Student: The target is small ribosomal subunit protein bS16 from Candidatus Roizmanbacteria, possibly just one domain of it: MATTLRLFKIGKKGYHTFKIVAVDRRYKADGDYIEALGAYNPNVDPVAFELKKERFEYWTNKGAIISEGLGKLLKNKDIKKKL

The starting antibody Fv, numbered sequentially along each chain, is: VH: EVQLQESGPSLVKPSQTLSLTCSVTGDSIDVDLWNWIRKFPGNKLEYMGYIPIFGFTAYNPSLESRISITRDTSKNQYYLQLNSVTTEDTATYFCARLESYRQYLYWGQGTTLTVSS VL: QAVVTQESALTTSPGETVTLTCRSSTGAVTTDNYANWVQEKPDHLFTGLIGGTSNRIPGVPARFSGSLIGDKAALTITGAQTEDEAIYFCALRYSKYWVFGGGTKLTVL

Structure prediction before any mutation:
């Protein structure tokens, strides 16, 4: 299965939050996703971040790729503190 | 530039535990998949396993009963243990980074380990 | 367990185009196998070339390209050079682990 772990933007102009989701690479344009893995709200201090680690790694262990945007977020030092 | 360097003993006796260290510089081991791969005499490569971002390791089924991959993020190192070794475990051992988006495989320098009495 | 098969040896000449292939025992190779190509030169010098089927690793010369051809993954060297003489391994991902081919010894004469 061609699965990508990525950020899914939610909200309106000027106030975006994100779901962290597993999606089939073929269906991401329709807004559908397989599973919600977490959430990221950059609009609050400290930023809100949560991730279902076991579900994330389930997909990683099935060969899912991590999108460039999500990979950058996971390397962020403030986010790494919450991991 | 990410660099990986294997270190450990070059000789281990049968029935003992093989222990190797991979030291990583140039990027953090907190993200991506961090692998161990070995090359046997006769040029056969065997994938051994990896440790991913949250530590839910995955191993080649042929090694699952004997292998352990762990890490120390404060030292930016990850480790291989292989229990109950035999002469068939004689190989050159590589650590390798699998970059998670493009699936690029970056290789360490390799370290040759001999299992003999 | 899957078996990954490569040509054992190929010979080419400087300036020629050569294609190495990588076959899976489980069926057609797809992009879900994330085919990787790695070059081995003397003294265990392993250098990654291609990942994710067709993504050239940064710093790898443009003459190296990866693709799917029919049911196989392929590495094409367009305009082979004498320094390309090496052993080339492919690797295919099956869920949580990888299987390597036996390697192709490329001779450039």
């Amino acid at each position: 299965m061609a699965t990508t772990l990525r950020l899914f933007k939610i909200g309106k102009k000027g106030y975006h939050t994100f779901k962290i989701v597993a999606v089939d690479r073929r269906y991401k344009a329709d807004g559908d996703y397989i599973e919600a893995l977490g959430a990221y709200n950059p609009n609050v201090d400290p930023v809100a971040f949560e991730l279902k680690k076991e579900r994330f790694e389930y997909w990683t262990n099935k060969g899912a790729i991590i999108s460039e945007g999500l990979g950058k977020l996971l390397k962020n030092k403030d986010i790494k503190k919450k991991l | 530039e990410v660099q990986l360097q294997e270190s450990g003993p070059s000789l281990v006796k049968p029935s003992q535990t093989l222990s190797l260290t991979c030291s990583v510089t140039g990027d953090s081991i907190d993200v991506d998949l961090w692998n161990w791969i070995r090359k046997f005499p006769g040029n056969k490569l065997e994938y051994m396993g990896y440790i991913p971002i949250f530590g839910f390791t995955a191993y080649n089924p042929s090694l699952e009963s004997r292998i352990s991959i762990t890490r120390d993020t404060s030292k930016n190192q990850y480790y291989l243990q292989l229990n109950s070794v035999t002469t068939e475990d004689t190989a050159t051992y590589f650590c390798a980074r699998l970059e998670s988006y493009r699936q690029y495989l970056y290789w360490g320098q390799g370290t040759t380990l001999t299992v003999s009495s | 367990q899957a078996v990954v098969t490569q040509e054992s040896a190929l010979t080419t000449s400087p300036g020629e185009t050569v294609t190495l292939t990588c076959r899976s025992s489980t069926g057609a190779v797809t992009t879900d196998n994330y085919a990787n190509w790695v070059q081995e030169k003397p003294d265990h010098l392993f250098t990654g070339l291609i990942g994710g089927t067709s993504n050239r690793i940064p710093g790898v010369p443009a003459r190296f390209s990866g693709s799917l051809i029919g049911d196989k993954a392929a590495l094409t060297i367009t305009g082979a050079q004498t320094e390309d003489e090496a052993i080339y391994f492919c690797a295919l991902r099956y869920s949580k682990y990888w299987v390597f081919g036996g390697g192709t010894k490329l001779t450039v004469l």

Tutor: Every structure here, and every gain, loss or tie in binding, is a computational estimate rather than a measurement.

Student: What happens to binding when the antibody carries heavy I53L?

Tutor: Predicted binding improves, so we carry the change forward. In CDR-H2, the isoleucine packs against target F56 and L74. Leucine gives up those contacts and makes a backbone hydrogen bond to target E57. Heavy V31 picks up target I66, heavy S28 hydrogen-bonds to target K80, and heavy D30 leaves its salt bridge with that lysine to rest against target K75. Moving the side chain's branch away from the backbone may let the loops settle more comfortably.

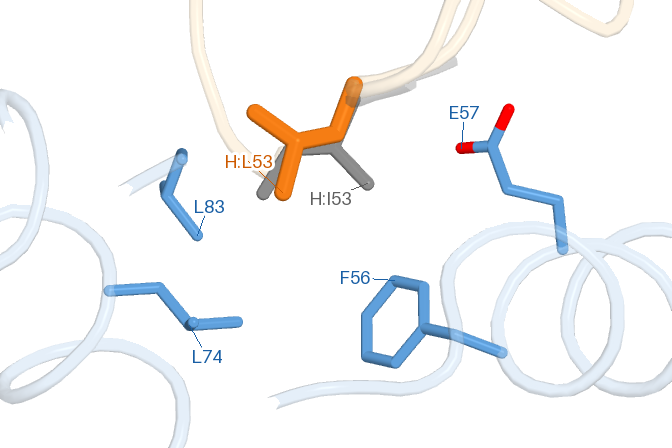
Heavy I53L near target F56, E57, L74 and L83, with the old side chain gray, the new one orange and target residues blue. Here and below, any dashes link polar atoms that lie close in one sampled model; only those that persist from model to model count as bonds in the text.

Student: I'm tempted to drop heavy D32G. Would I miss a better binder?

Tutor: No, predicted binding falls sharply. This CDR-H1 aspartate only grazes target K75, yet with glycine there is no reliable model of the complex. So small a contact hardly explains it. Glycine may loosen the loop, or the negative charge near the lysine may matter.

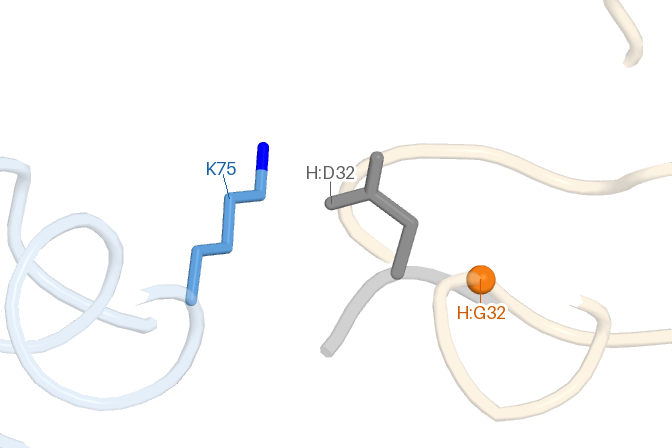
Heavy D32G beside target K75.

Student: Would you expect heavy F54E to help engage the target?

Tutor: No, it should hinder engagement badly. The CDR-H2 phenylalanine nestles among target L51, K53, F56, E57 and L83, while its backbone hydrogen-bonds to E57. With glutamate, no convincing bound arrangement emerges. A charge is probably a poor substitute for a ring in this largely greasy pocket.

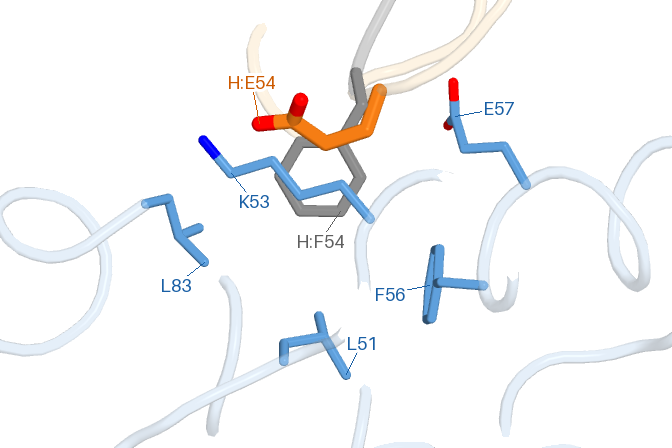
Heavy F54E, laid onto the earlier design's pose, with target L51, K53, F56, E57 and L83.

Student: How does heavy L53N affect binding?

Tutor: It probably deteriorates greatly. The leucine's backbone bonds to target E57, which asparagine could do too in principle, but the variant has no dependable docking position. With target F56 and L74 nearby, I infer that this spot prefers a hydrophobic side chain.

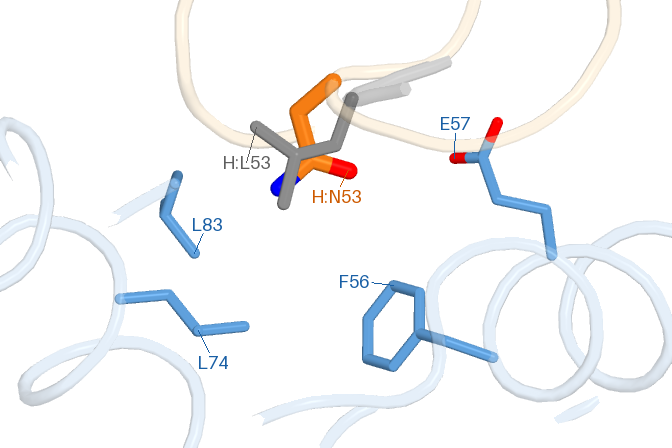
Heavy L53N, laid onto the earlier design's pose, near target F56, E57, L74 and L83.

Student: Would skipping heavy F54Y cost me a better binder?

Tutor: No, it is predicted to bind far worse. Tyrosine only adds a hydroxyl, yet the fit around target L51, F56 and L83 gives way to an uncertain placement. The pocket may lack room for that group, or a hydrogen-bond partner for it.

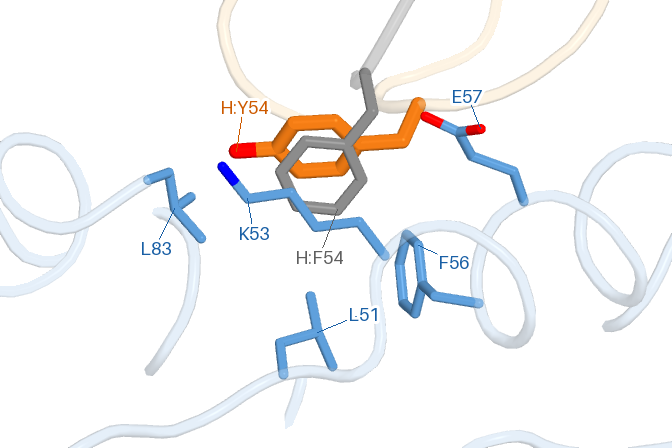
Heavy F54Y among target L51, K53, F56, E57 and L83.

Student: Should light D32W help?

Tutor: Predicted engagement is about the same, so the aspartate stays. From CDR-L1, it touches target M1 and A2, hydrogen-bonds to their backbones and forms a salt bridge with target R25. Tryptophan instead lies against A2 and R25. Its broad ring may make up for the lost polar bonds.

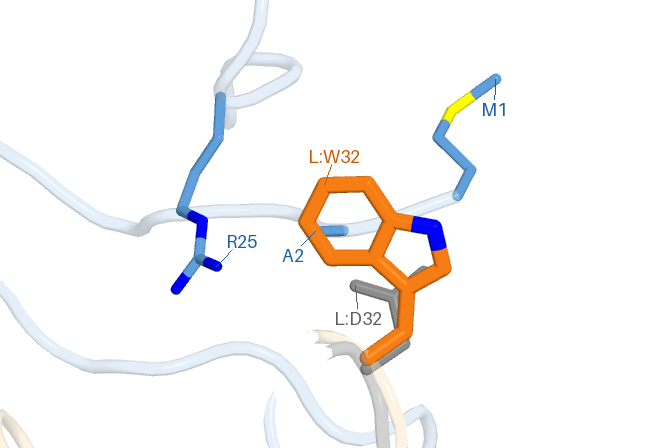
Light D32W near target M1, A2 and R25.

Student: What happens with heavy E99N?

Tutor: Predicted binding deteriorates severely. This CDR-H3 glutamate has no lasting contact with the target, yet asparagine leaves the complex poorly defined. The contacts offer no explanation. Perhaps the glutamate supports the loop's shape or offsets nearby positive charge.

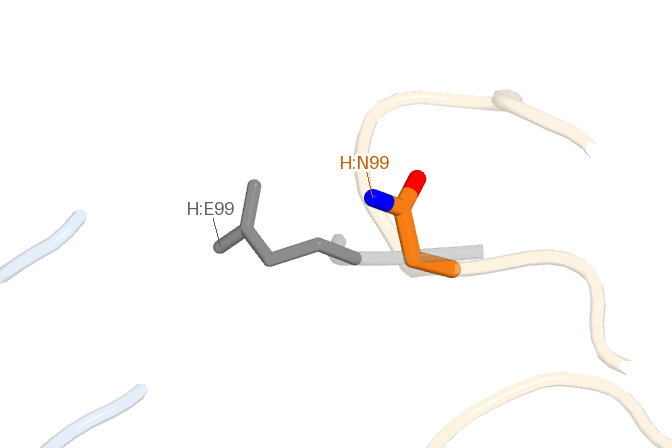
Heavy E99N, with no target residue close enough to be drawn.

Student: If I leave out heavy F54W, do I lose a better binder?

Tutor: No, expected binding is much weaker. Phenylalanine fits between target L51, F56 and L83, whereas tryptophan yields no trustworthy complex. Taken with glutamate and tyrosine, that suggests the pocket needs a nonpolar ring of just the right size.

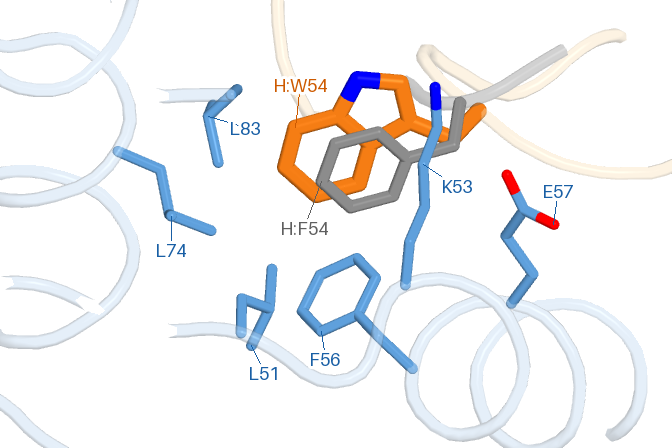
Heavy F54W among target L51, K53, F56, E57, L74 and L83.

Student: Would you expect heavy G55V to help?

Tutor: No, it should be a major hindrance. Valine keeps this CDR-H2 glycine's backbone hydrogen bond to target E57, and heavy D30 and D32 gain salt bridges to target K80 and K75, respectively. But heavy P52 loses its contact with target E57, and backbone hydrogen bonds vanish between heavy F56 and target N61 and between heavy S100 and target I66. The turn may need a shape that glycine adopts most easily.

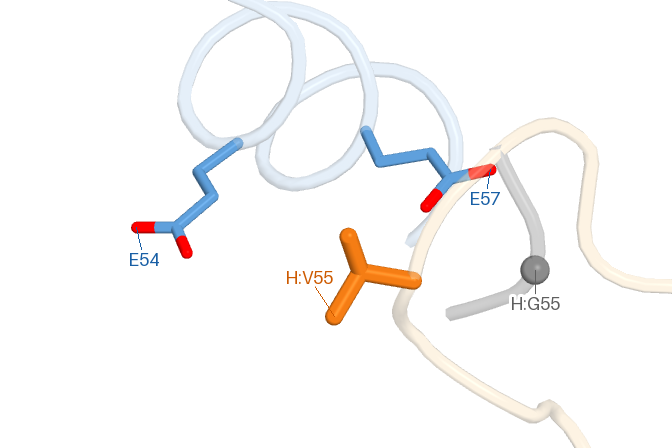
Heavy G55V beside target E54 and E57.

Student: And what does heavy G55H do to binding?

Tutor: It probably weakens it greatly. Glycine's hydrogen bond to target E57 dwindles to a glancing touch. Heavy D32 gains a salt bridge to target K75 and light Y34 a hydrogen bond to target R25, but light D32 loses its bonds to target M1 and A2. A side chain in this turn seems to shift the whole antibody.

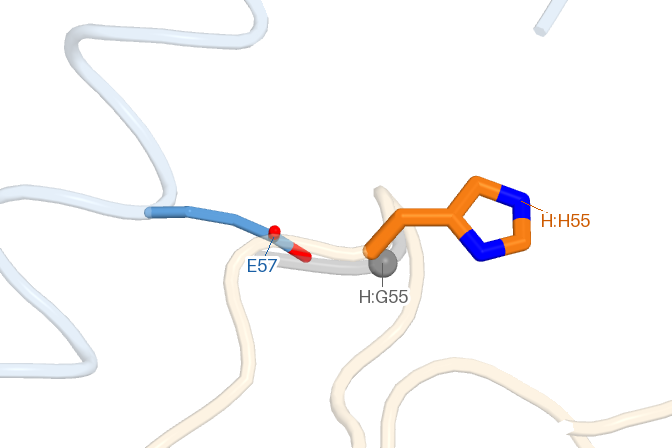
Heavy G55H beside target E57.

Student: I'm tempted to drop light Y34T. Would I miss a better binder?

Tutor: Yes, it is predicted to bind better, and it joins heavy I53L in the best design so far. The CDR-L1 tyrosine hydrogen-bonds to the backbone of target G63 and leans on target I65, while threonine makes no consistent contact. Heavy Y101 also loses target I65, and light K96 its backbone bond to target N61, but heavy L53 now packs against target F56. The contacts don't readily explain the gain, though removing bulk may let the heavy chain seat better.

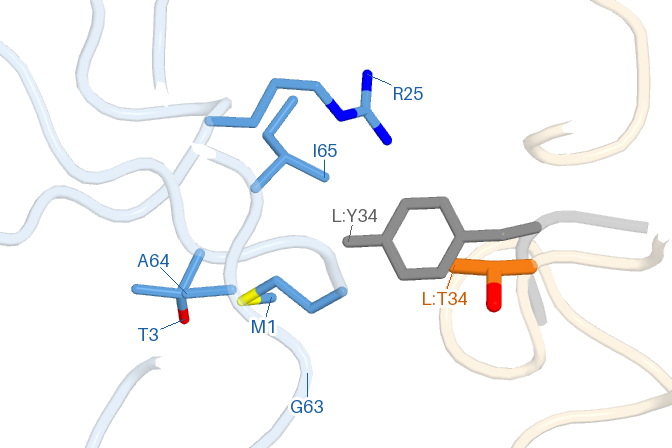
Light Y34T near target M1, T3, R25, G63, A64 and I65.

Student: Should heavy L53K improve engagement?

Tutor: No, it should damage it severely. Leucine now rests on target F56, and with lysine the antibody finds no well-defined place on the target. Although target E57 is close, lysine fares like asparagine, again suggesting a preference for hydrophobic side chains.

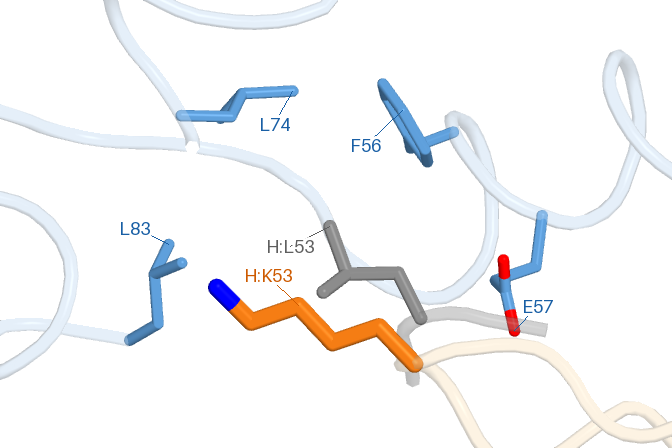
Heavy L53K, laid onto the earlier design's pose, near target F56, E57, L74 and L83.

Student: What happens when the antibody carries heavy L33E?

Tutor: Binding probably deteriorates a great deal. This CDR-H1 leucine just brushes target T60, and glutamate leaves the binding mode unresolved. That faint contact explains little, so the leucine may mainly support the surrounding loops.

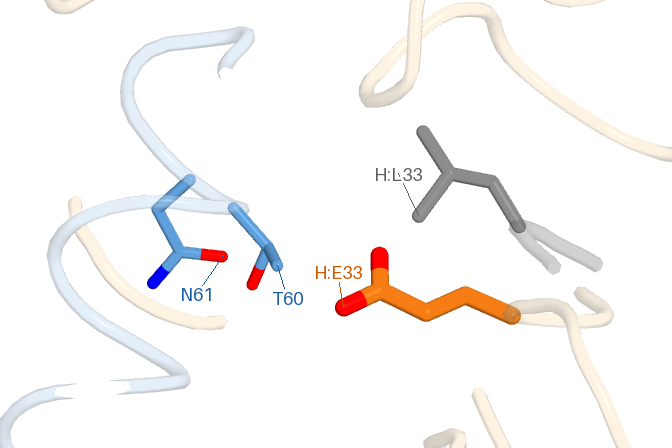
Heavy L33E near target T60 and N61.

Student: Would dropping heavy L33I mean missing an improvement?

Tutor: No, predicted binding declines steeply. Isoleucine loses even the slight touch on target T60. Since it is as hydrophobic as leucine, I infer that this position depends on leucine's particular shape.

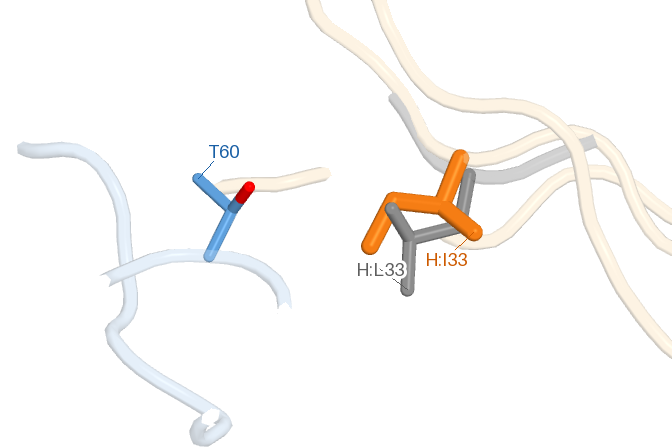
Heavy L33I near target T60.

Student: Would you expect heavy G55Q to help?

Tutor: No, it should hinder considerably. Glutamine loses glycine's backbone bond and scarcely reaches target E57, although backbone bonds return between heavy L53 and target E57 and between light K96 and target N61. Valine, histidine and glutamine differ widely, so the likely common problem is having a side chain here at all.

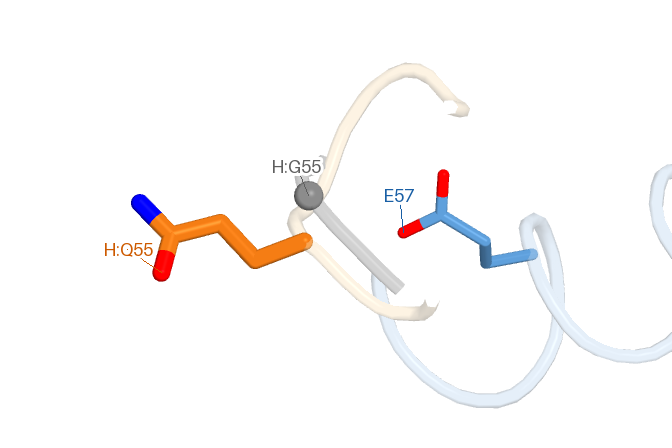
Heavy G55Q beside target E57.

Student: How does binding respond to heavy S28N?

Tutor: It probably stays level, so we keep serine. Its hydrogen bond from CDR-H1 to target K80 fades to a marginal contact with asparagine. That bond to a flexible lysine seems to contribute little.

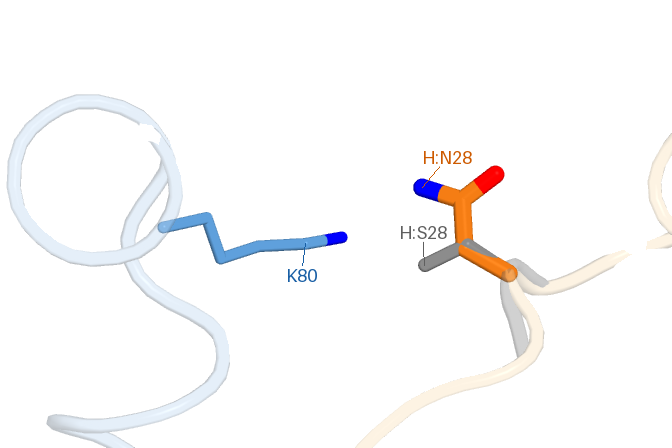
Heavy S28N beside target K80.

Student: I'm inclined to set heavy Y101N aside. Would I pass up a better binder?

Tutor: No, it is expected to bind far more weakly. The CDR-H3 tyrosine lies against target S67 and E68, and asparagine gives no credible bound structure. A small amide probably cannot replace the ring's broad face.

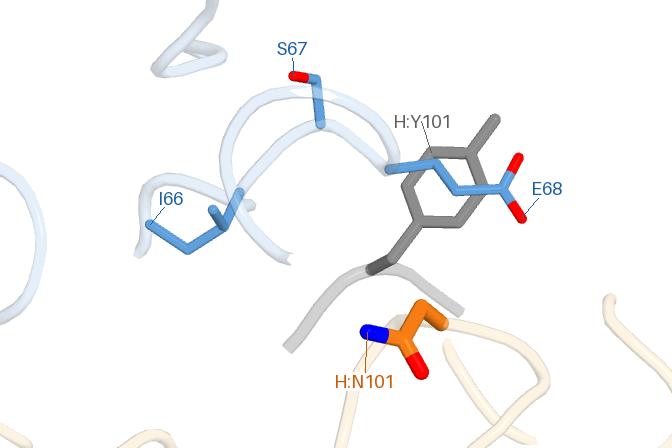
Heavy Y101N, laid onto the earlier design's pose, near target I66, S67 and E68.

Student: Should heavy Y101L help engage the target?

Tutor: No, it should hinder engagement greatly. Leucine still touches target S67 and E68, so the contacts alone don't explain the loss. With asparagine also faring poorly, tyrosine's size or flat aromatic shape seems important.

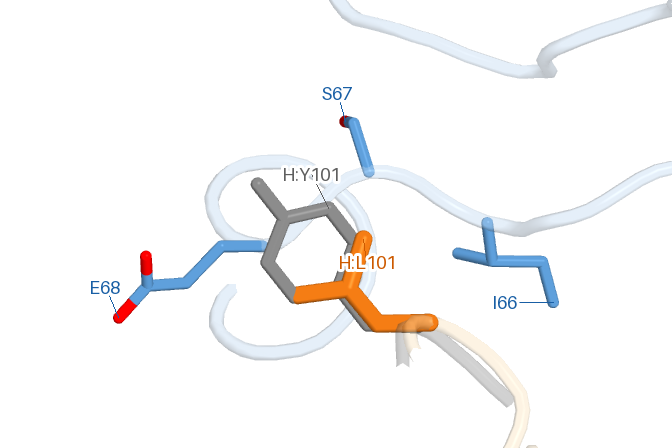
Heavy Y101L near target I66, S67 and E68.

Student: Which design comes out best overall?

Tutor: The one carrying heavy I53L and light Y34T, with a confidently modelled interface and far better predicted binding than the start: VH: EVQLQESGPSLVKPSQTLSLTCSVTGDSIDVDLWNWIRKFPGNKLEYMGYIPLFGFTAYNPSLESRISITRDTSKNQYYLQLNSVTTEDTATYFCARLESYRQYLYWGQGTTLTVSS VL: QAVVTQESALTTSPGETVTLTCRSSTGAVTTDNTANWVQEKPDHLFTGLIGGTSNRIPGVPARFSGSLIGDKAALTITGAQTEDEAIYFCALRYSKYWVFGGGTKLTVL

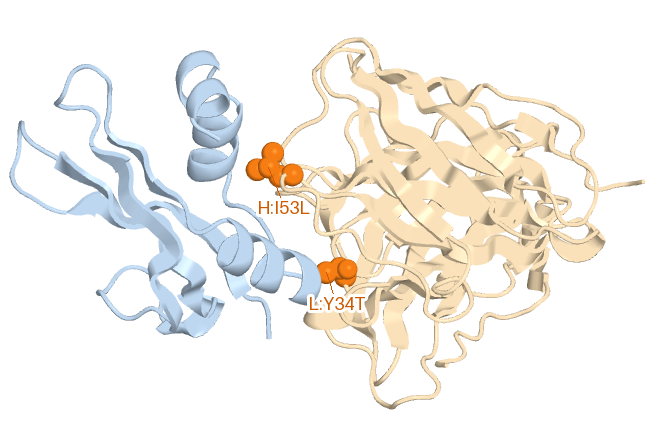
The whole final complex, with the target pale blue, the antibody pale orange and side chains that differ from the start as orange spheres.

Student: So what does this target want from a binder?

Tutor: The predictions favor a closely fitted CDR-H2. That means phenylalanine at heavy 54 in the pocket around target L51, F56 and L83, hydrophobic leucine at heavy 53, and glycine at heavy 55, with the loop's backbone bonding to target E57 and N61. They also favor tyrosine at heavy 101 against target S67 and E68, and the smaller threonine over tyrosine at light 34.

Heavy V31 adds hydrophobic contact with target I66 and L74, heavy D30 pairs with target K75, and light R93 and S95 bond to the backbone of target T60 and N61, though no round tests these positions. Heavy 28 and light 32 each tolerate the one alternative tried.

The predictions argue against polar or charged side chains at heavy 53, charged or larger ones at heavy 54, any side chain at heavy 55, and smaller ones at heavy 101. They also favor keeping heavy D32, L33 and E99, which appear to matter despite making little or no contact with the target.